# Mutating a minibinder against a Psychrobacter DUF4411 protein

Our target was a DUF4411 family protein from an unclassified Psychrobacter, possibly just one domain of it. The site was a mostly helical surface with a few adjoining loops.

Target sequence: MRYVLDTNVFLEANKRYYGLDFCPVFWEWLRDHENKGNLYSIRSVYDELKDFGDELADWVKQYSYYFHSESDNACQENFKIIANLCQRKYNLGHKKNINFLGSADPWLIARAMTDGSTVVTEERYKLQGEKILIPNICHELGVDYINTFELLREFDDCFK

Starting binder, 64 residues: QEKPDAKDMKKFIKEAAKKREKVKKDGDGSDDAIEKIDKKVKTALDLIINDASKEEIKEFLKKN

Co-folded model of the target and the binder:
Amino acid sequence: MRYVLDTNVFLEANKRYYGLDFCPVFWEWLRDHENKGNLYSIRSVYDELKDFGDELADWVKQYSYYFHSESDNACQENFKIIANLCQRKYNLGHKKNINFLGSADPWLIARAMTDGSTVVTEERYKLQGEKILIPNICHELGVDYINTFELLREFDDCFK
Amino acid sequence: QEKPDAKDMKKFIKEAAKKREKVKKDGDGSDDAIEKIDKKVKTALDLIINDASKEEIKEFLKKN
């Protein structure tokens, strides 16, 4: 079973929960599970993280193999499905929806659709909303999603 | 037939989103400038969805 991590998983882990400066075991765990073929992320997430000039930026540059390509034909076809859904069901003039389309988020979902992976995100499903959110697109397209806490419980081998 | 590199269109949309935020921050933000950016993003998405050729993508990016 494979899990693909969004940008905010790394940001929130480093900023709040498992800082690189005090909790190296979490980041070693992320790498160990990538080596086992369980966890990964995508190039677009790398591109969002690499320029912050902080410890996380250094980590993603050092471990760039964590961030897989989304340039294969199948992933691009799934991106088109997501883009079409967004154009049909959302007001793209709404202030935050262009940001979604320009971010790693639609590519993350496309990668998950292509690979049969579960998306890992800190975003929450919203029943009625004008903003495009990862859980809401995942729900429309039948893509599974969990948060970082649920991910840690799934493997139950971090911090042991 | 070369398949368009989605990376260039992704970068275009990302830069358009940044520009949209800057226009809103610097001015009233809801007027003609915002609408032009949103139309460019919609055009970019239509090109992707309809499998536009590499030449069509290059022309769009050059113009916009």

The binder's first helix lay against target S44, E70, W107 and the stretch from I98 to G102. Its second helix met target F79, A83, N84 and Q87.

Every structure and every effect on binding here was computed, not measured. Each mutant was made from the best design so far and compared with it.

## P4K and A16K

The first mutant, P4K with A16K, gave a predicted loss and was dropped. Neither binder position, one in a loop and one in the first helix, had been in steady contact with the target. The mutant could not be placed reliably, so contacts offered no explanation.

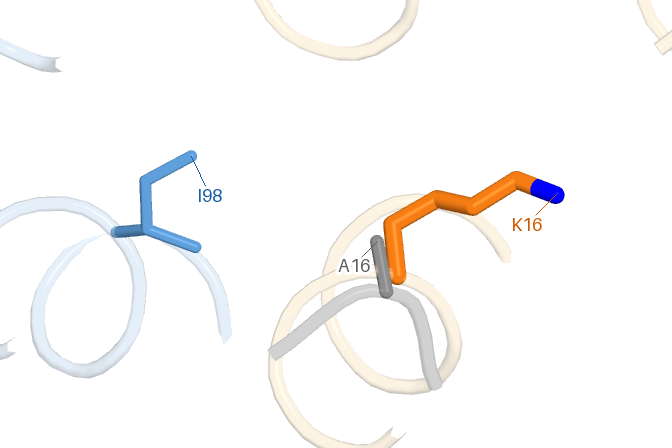
A16K near target I98, with the old side chain in gray, the new one in orange and target residues in blue. Dashes in these pictures mark polar contacts in a single prediction; the description keeps to bonds found in a majority of the models.

## K14G and L45F

Predicted affinity fell with K14G and L45F. Binder K14 had only grazed target D47 and G102, while L45, in the second helix, had rested on target Q87 and L101. No trustworthy arrangement emerged. Glycine may have loosened the first helix, or the phenylalanine ring may have fitted poorly.

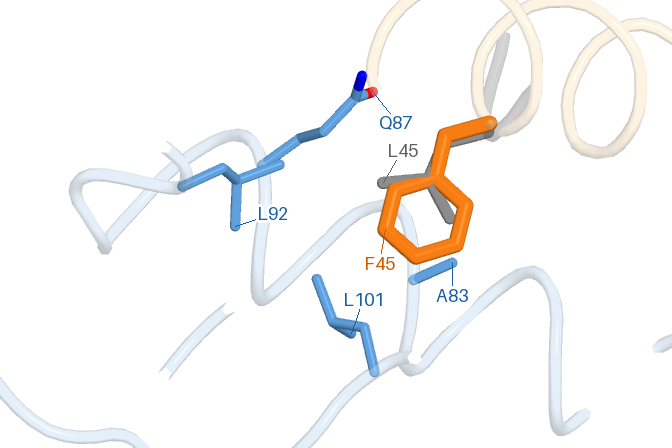
L45F with target A83, Q87, L92 and L101.

## K3L and A6P

K3L with A6P produced a predicted gain. In the binder's opening loop, K3 had sat near the like charge of target K80; leucine removed that charge and packed on target Q76. Binder A6 had touched Q76, whereas proline lay against target E70, S71 and W107. Binder K10 and I13 also gained packing.

Proline is often tolerated at the start of a helix, and its ring can sit well against tryptophan. Either mutation could have helped, and both were carried forward.

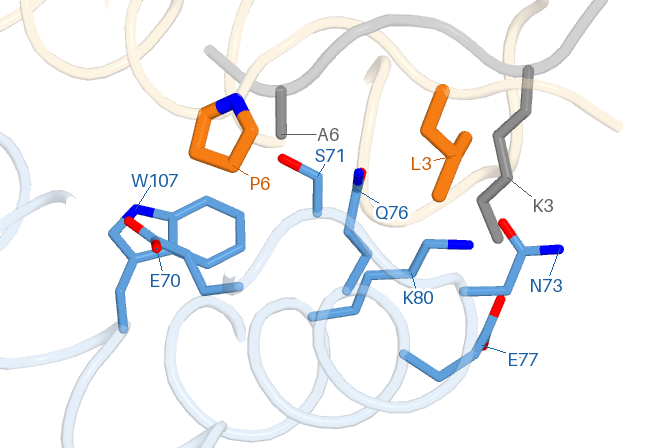
A6P and K3L with target E70, S71, Q76, K80 and W107.

## L45Y

On its own, L45Y caused a large predicted loss. The binder's leucine had packed against target Q87, but with tyrosine there was no dependable model of the complex. A rigid ring with a polar tip presumably did not suit this spot, so leucine stayed.

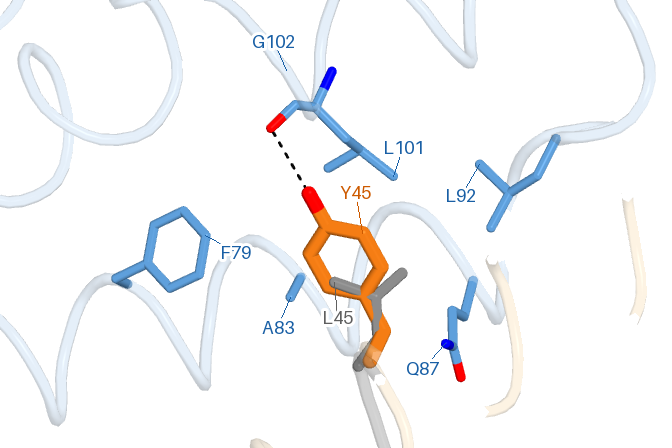
L45Y with target F79, A83, Q87, L92 and L101.

## K7R and E21R

The K7R and E21R mutant was a poorer predicted binder. K7, in the binder's first helix, had brushed target D47; arginine instead pressed against target R43, bringing two positive charges together. In the following loop, binder R21 just reached target N99, where glutamate had held no steady contact. Repulsion may have contributed, as may the packing lost on target G93 and G102.

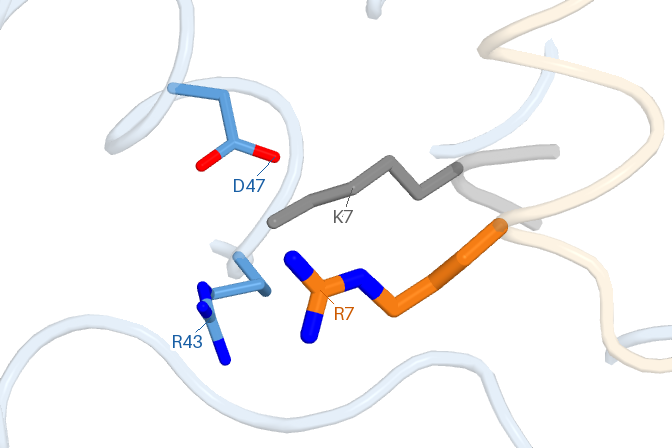
K7R with target R43 and D47.

## K10R

Predicted binding improved with the single mutation K10R. In the binder's first helix, lysine had hydrogen-bonded to target S44, packed on S44, G102 and W107, and formed a salt bridge with E70. Arginine kept the hydrogen bond and packing, added target S103, and moved the salt bridge to target D47. The backbone of binder L3 also gained a hydrogen bond to target Q76.

Arginine's broad, flat charged group probably spanned these neighbors better. This became the best design so far.

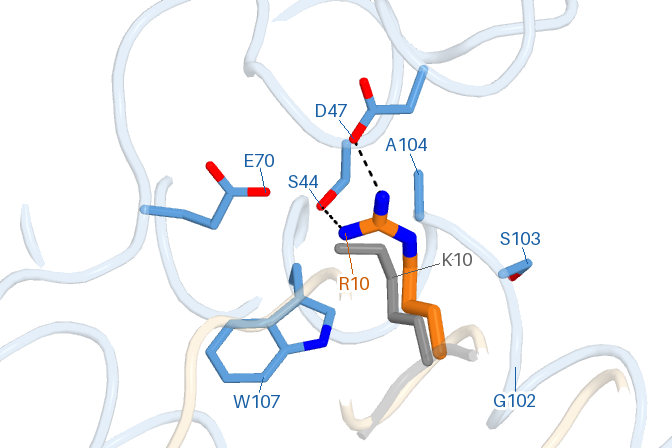
K10R with target S44, D47, E70, G102, S103 and W107.

## Q1L and K42R

Together, Q1L and K42R were expected to reduce affinity. The binder's terminal glutamine had skimmed target N73, Q76, E77 and K80, while leucine skimmed only N73. At binder position 42, both lysine and arginine lightly touched target Q87. Such faint contacts did not explain the outcome.

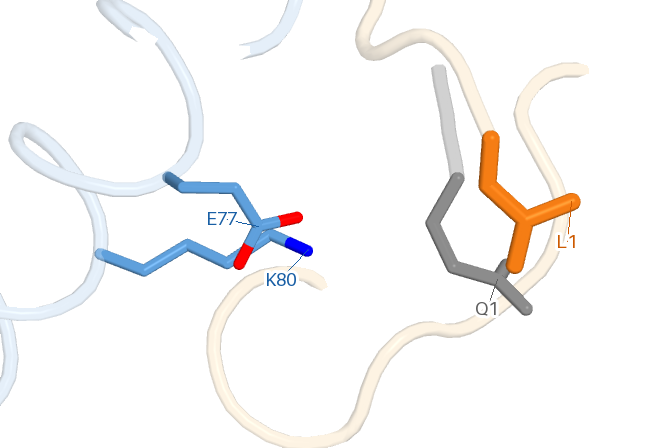
Q1L with target E77 and K80.

## R10A and R20L

Predicted affinity dropped sharply with R10A and R20L. Alanine gave up binder R10's hydrogen bond, salt bridge and packing, leaving only a light touch on target G102. Binder R20, in a loop, had hydrogen-bonded to the backbone of target G93; leucine cannot do that with its side chain, and merely grazed target I98.

The binder shifted, and its K42 found new contacts with target Q87 and L92. These apparently could not replace two polar anchors, though the cost of each remained unknown.

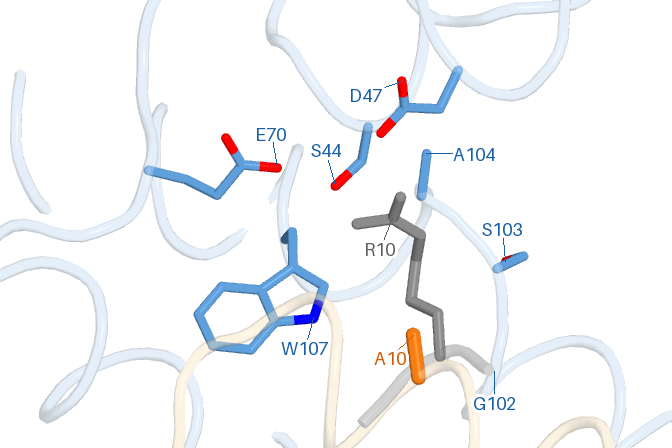
R10A with target S44, D47, G102, S103 and W107.

## L45W

L45W made a much poorer predicted binder. Where leucine had packed on target Q87, tryptophan reached target F79, A83, L92 and L101. Meanwhile, binder I48 lost its packing on F79, and binder P6 came away from target S71. The larger side chain touched more, but seemingly at the expense of how its neighbors fitted.

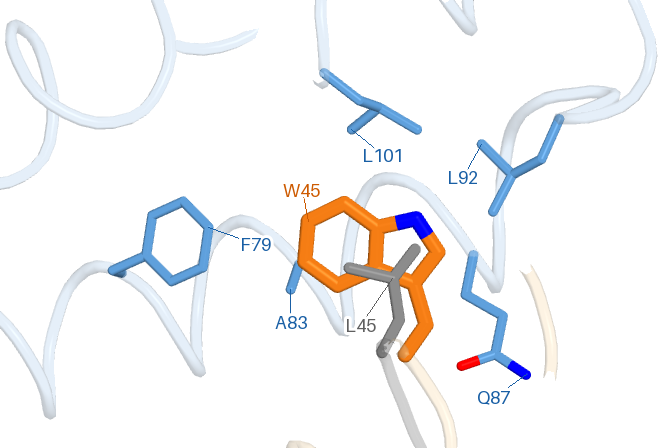
L45W with target F79, A83, Q87, L92 and L101.

## K7I and K42H

A large predicted loss followed K7I and K42H. Both binder lysines had made only glancing contacts. Isoleucine now packed on target R43 and D47, and histidine hydrogen-bonded to target Q87, but binder L3 lost its hydrogen bond to target Q76 and its packing on K80. A hydrophobic side chain against two charged residues may have been unfavorable, though that mutation was not tested alone.

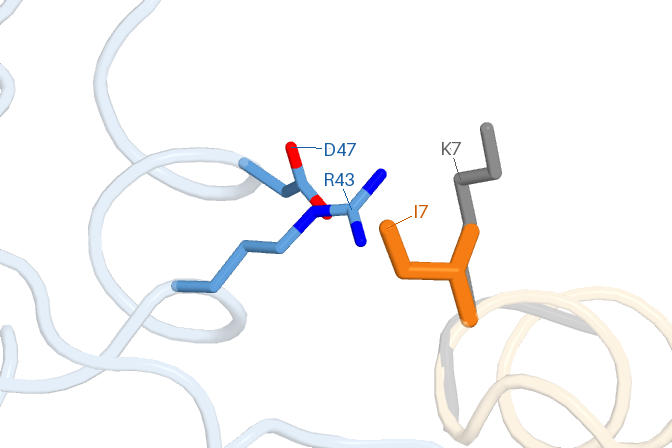
K7I with target R43 and D47.

## E21S and D51N

With E21S and D51N, predicted binding was essentially unchanged. Both binder loop residues traded a salt bridge for a hydrogen bond, position 21 with target K95 and position 51 with target K80. Asparagine also removed a like charge near target E77, so the effects may have balanced. Neither mutation was kept.

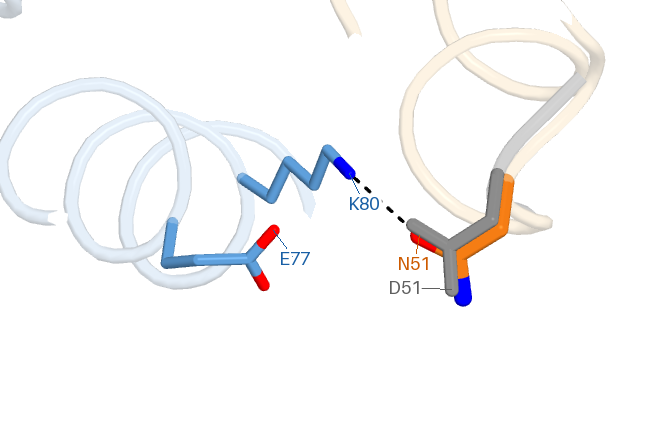
D51N with target E77 and K80.

## L3F and L45V

L3F with L45V was expected to reduce affinity greatly. Phenylalanine still packed on target Q76, but lacked binder L3's backbone hydrogen bond to it and the contact with target K80. Valine, shorter than leucine, hardly reached target A83, Q87 and L101. Position 45 may have been underfilled, although either mutation could have been responsible.

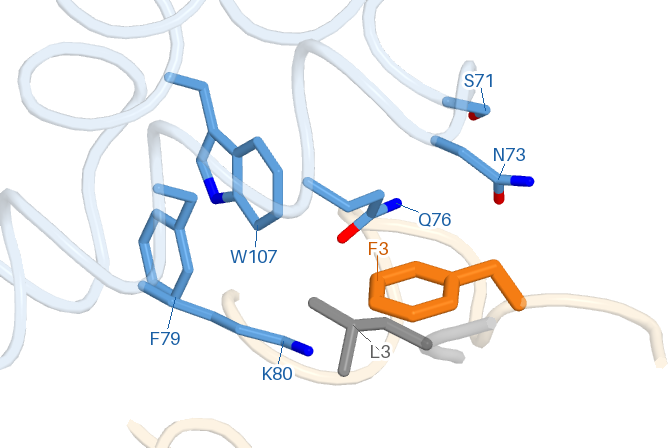
L3F with target N73, Q76, F79 and K80.

## P6A and D46N

Predicted affinity fell steeply for P6A with D46N. Binder P6 had lain on target E70, S71 and W107, and D46, in the second helix, had hydrogen-bonded to target Q87. The mutant had no reliable placement. Losing the proline's fit was a plausible cause, but the starting design had been placed with alanine there, so that was unlikely to be the whole story.

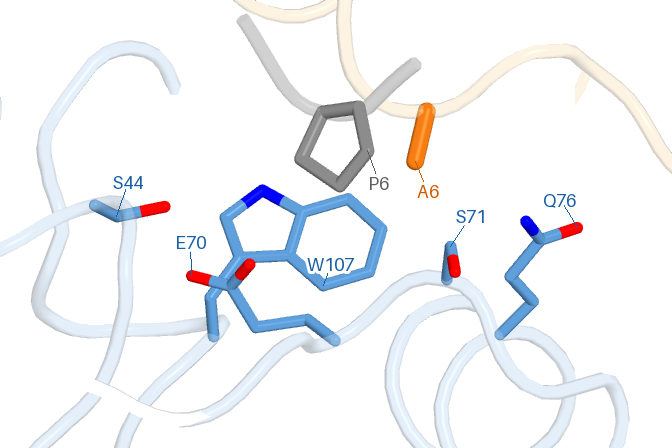
P6A with target E70, S71 and W107.

## P6L and I49N

The pair P6L and I49N also brought a large predicted loss. Leucine kept target W107 but left E70 and S71 for Q76, F79 and K80, while binder L3 lost its hold on Q76 and K80. Binder I49 had packed on target A83 and N84; asparagine kept N84 and hydrogen-bonded to target Q87. Leucine may have displaced the opening loop, and asparagine offered less hydrophobic surface.

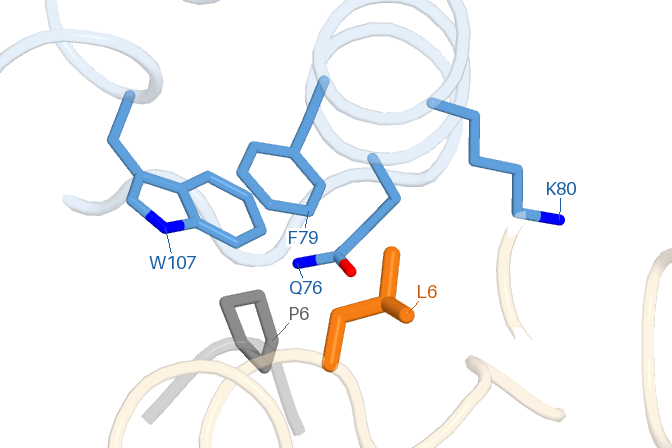
P6L with target Q76, F79, K80 and W107, with the old binder laid onto the new pose.

## D38A and F60Y

D38A with F60Y gave a better predicted binder. In the second helix, binder D38 had grazed target G93 and I98, and alanine grazed N91, L92 and G93. Position 60, in the third helix, had no steady target contact before or after.

The notable changes lay elsewhere: binder I34 packed on target G93 and H94, and I37 on G93, while L3 lost its contacts with target Q76 and K80. A small, uncharged residue at 38 may have let the helix settle against this target loop, but a role for F60Y could not be excluded. Both mutations were carried forward.

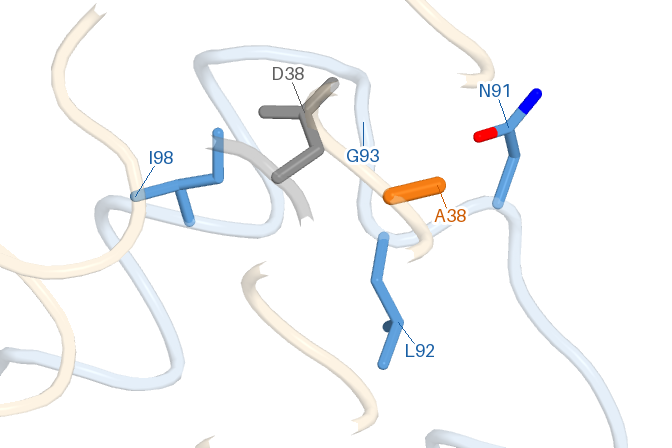
D38A with target N91, L92, G93 and I98.

## M9I and K19L

M9I and K19L left predicted affinity about where it was. Isoleucine packed on target W107, as the binder's methionine had, and loop position 19 still had no steady contact. Binder L3 regained target Q76 and K80 while I34 and I37 left the G93 loop, perhaps an even trade. The mutant was not adopted.

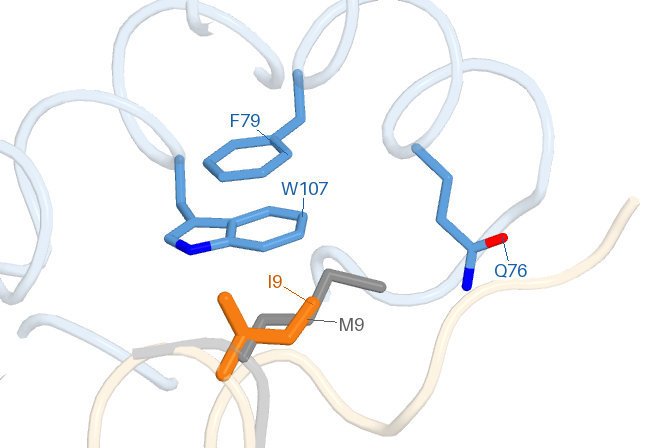
M9I with target Q76, F79 and W107.

## E35A and D46T

Predicted binding held roughly level with E35A and D46T, and neither was kept. Binder position 35 had no steady target contact in either form. Threonine only brushed target Q87, where binder D46 had made a hydrogen bond, suggesting that this bond was dispensable here.

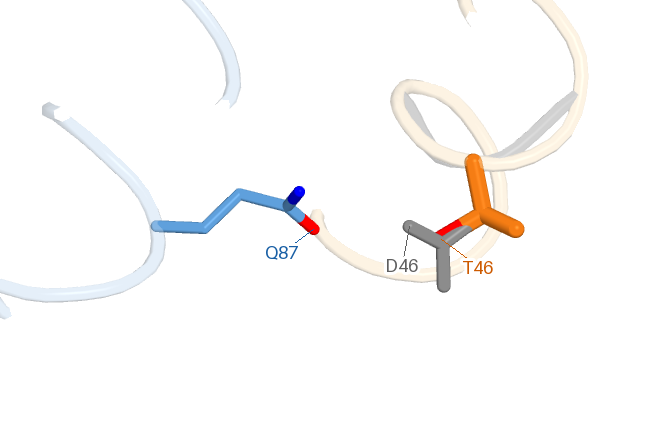
D46T with target Q87.

## What this target wants from a binder

The best design overall carried K3L, A6P, K10R, D38A and F60Y. It was a far better predicted binder than the start, with a confidently modelled interface.

Final binder: QELPDPKDMRKFIKEAAKKREKVKKDGDGSDDAIEKIAKKVKTALDLIINDASKEEIKEYLKKN

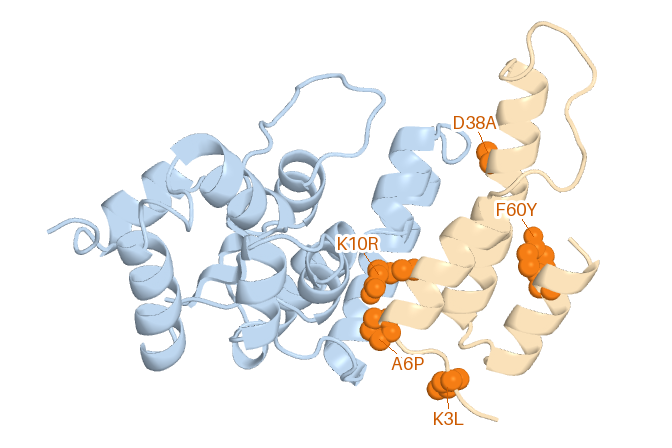
The final complex, with the target in pale blue, the binder in pale orange and side chains that differ from the start as orange spheres.

On the binder's first helix, the predictions favored arginine at 10, reaching target S44, D47, G102, S103 and W107. They also favored proline at 6 and accepted methionine or isoleucine at 9, all against target W107. Binder I13, never mutated, covered target L101 and G102.

On the second helix, they favored leucine at 45, against target A83 and Q87. Hydrophobic binder residues I34, I37, V41, I48 and I49 supplied further packing, though only I49 was mutated. Leucine at 3, alanine at 38 and tyrosine at 60 each arrived in a pair, so their individual value stayed uncertain. Binder positions 21, 46 and 51 tolerated certain neutral polar replacements.

Above all, the predictions argued against large aromatic side chains at 45. With less certainty, they disfavored valine there, replacing P6, removing the arginines at 10 and 20 together, and putting arginine or isoleucine at 7 beside target R43.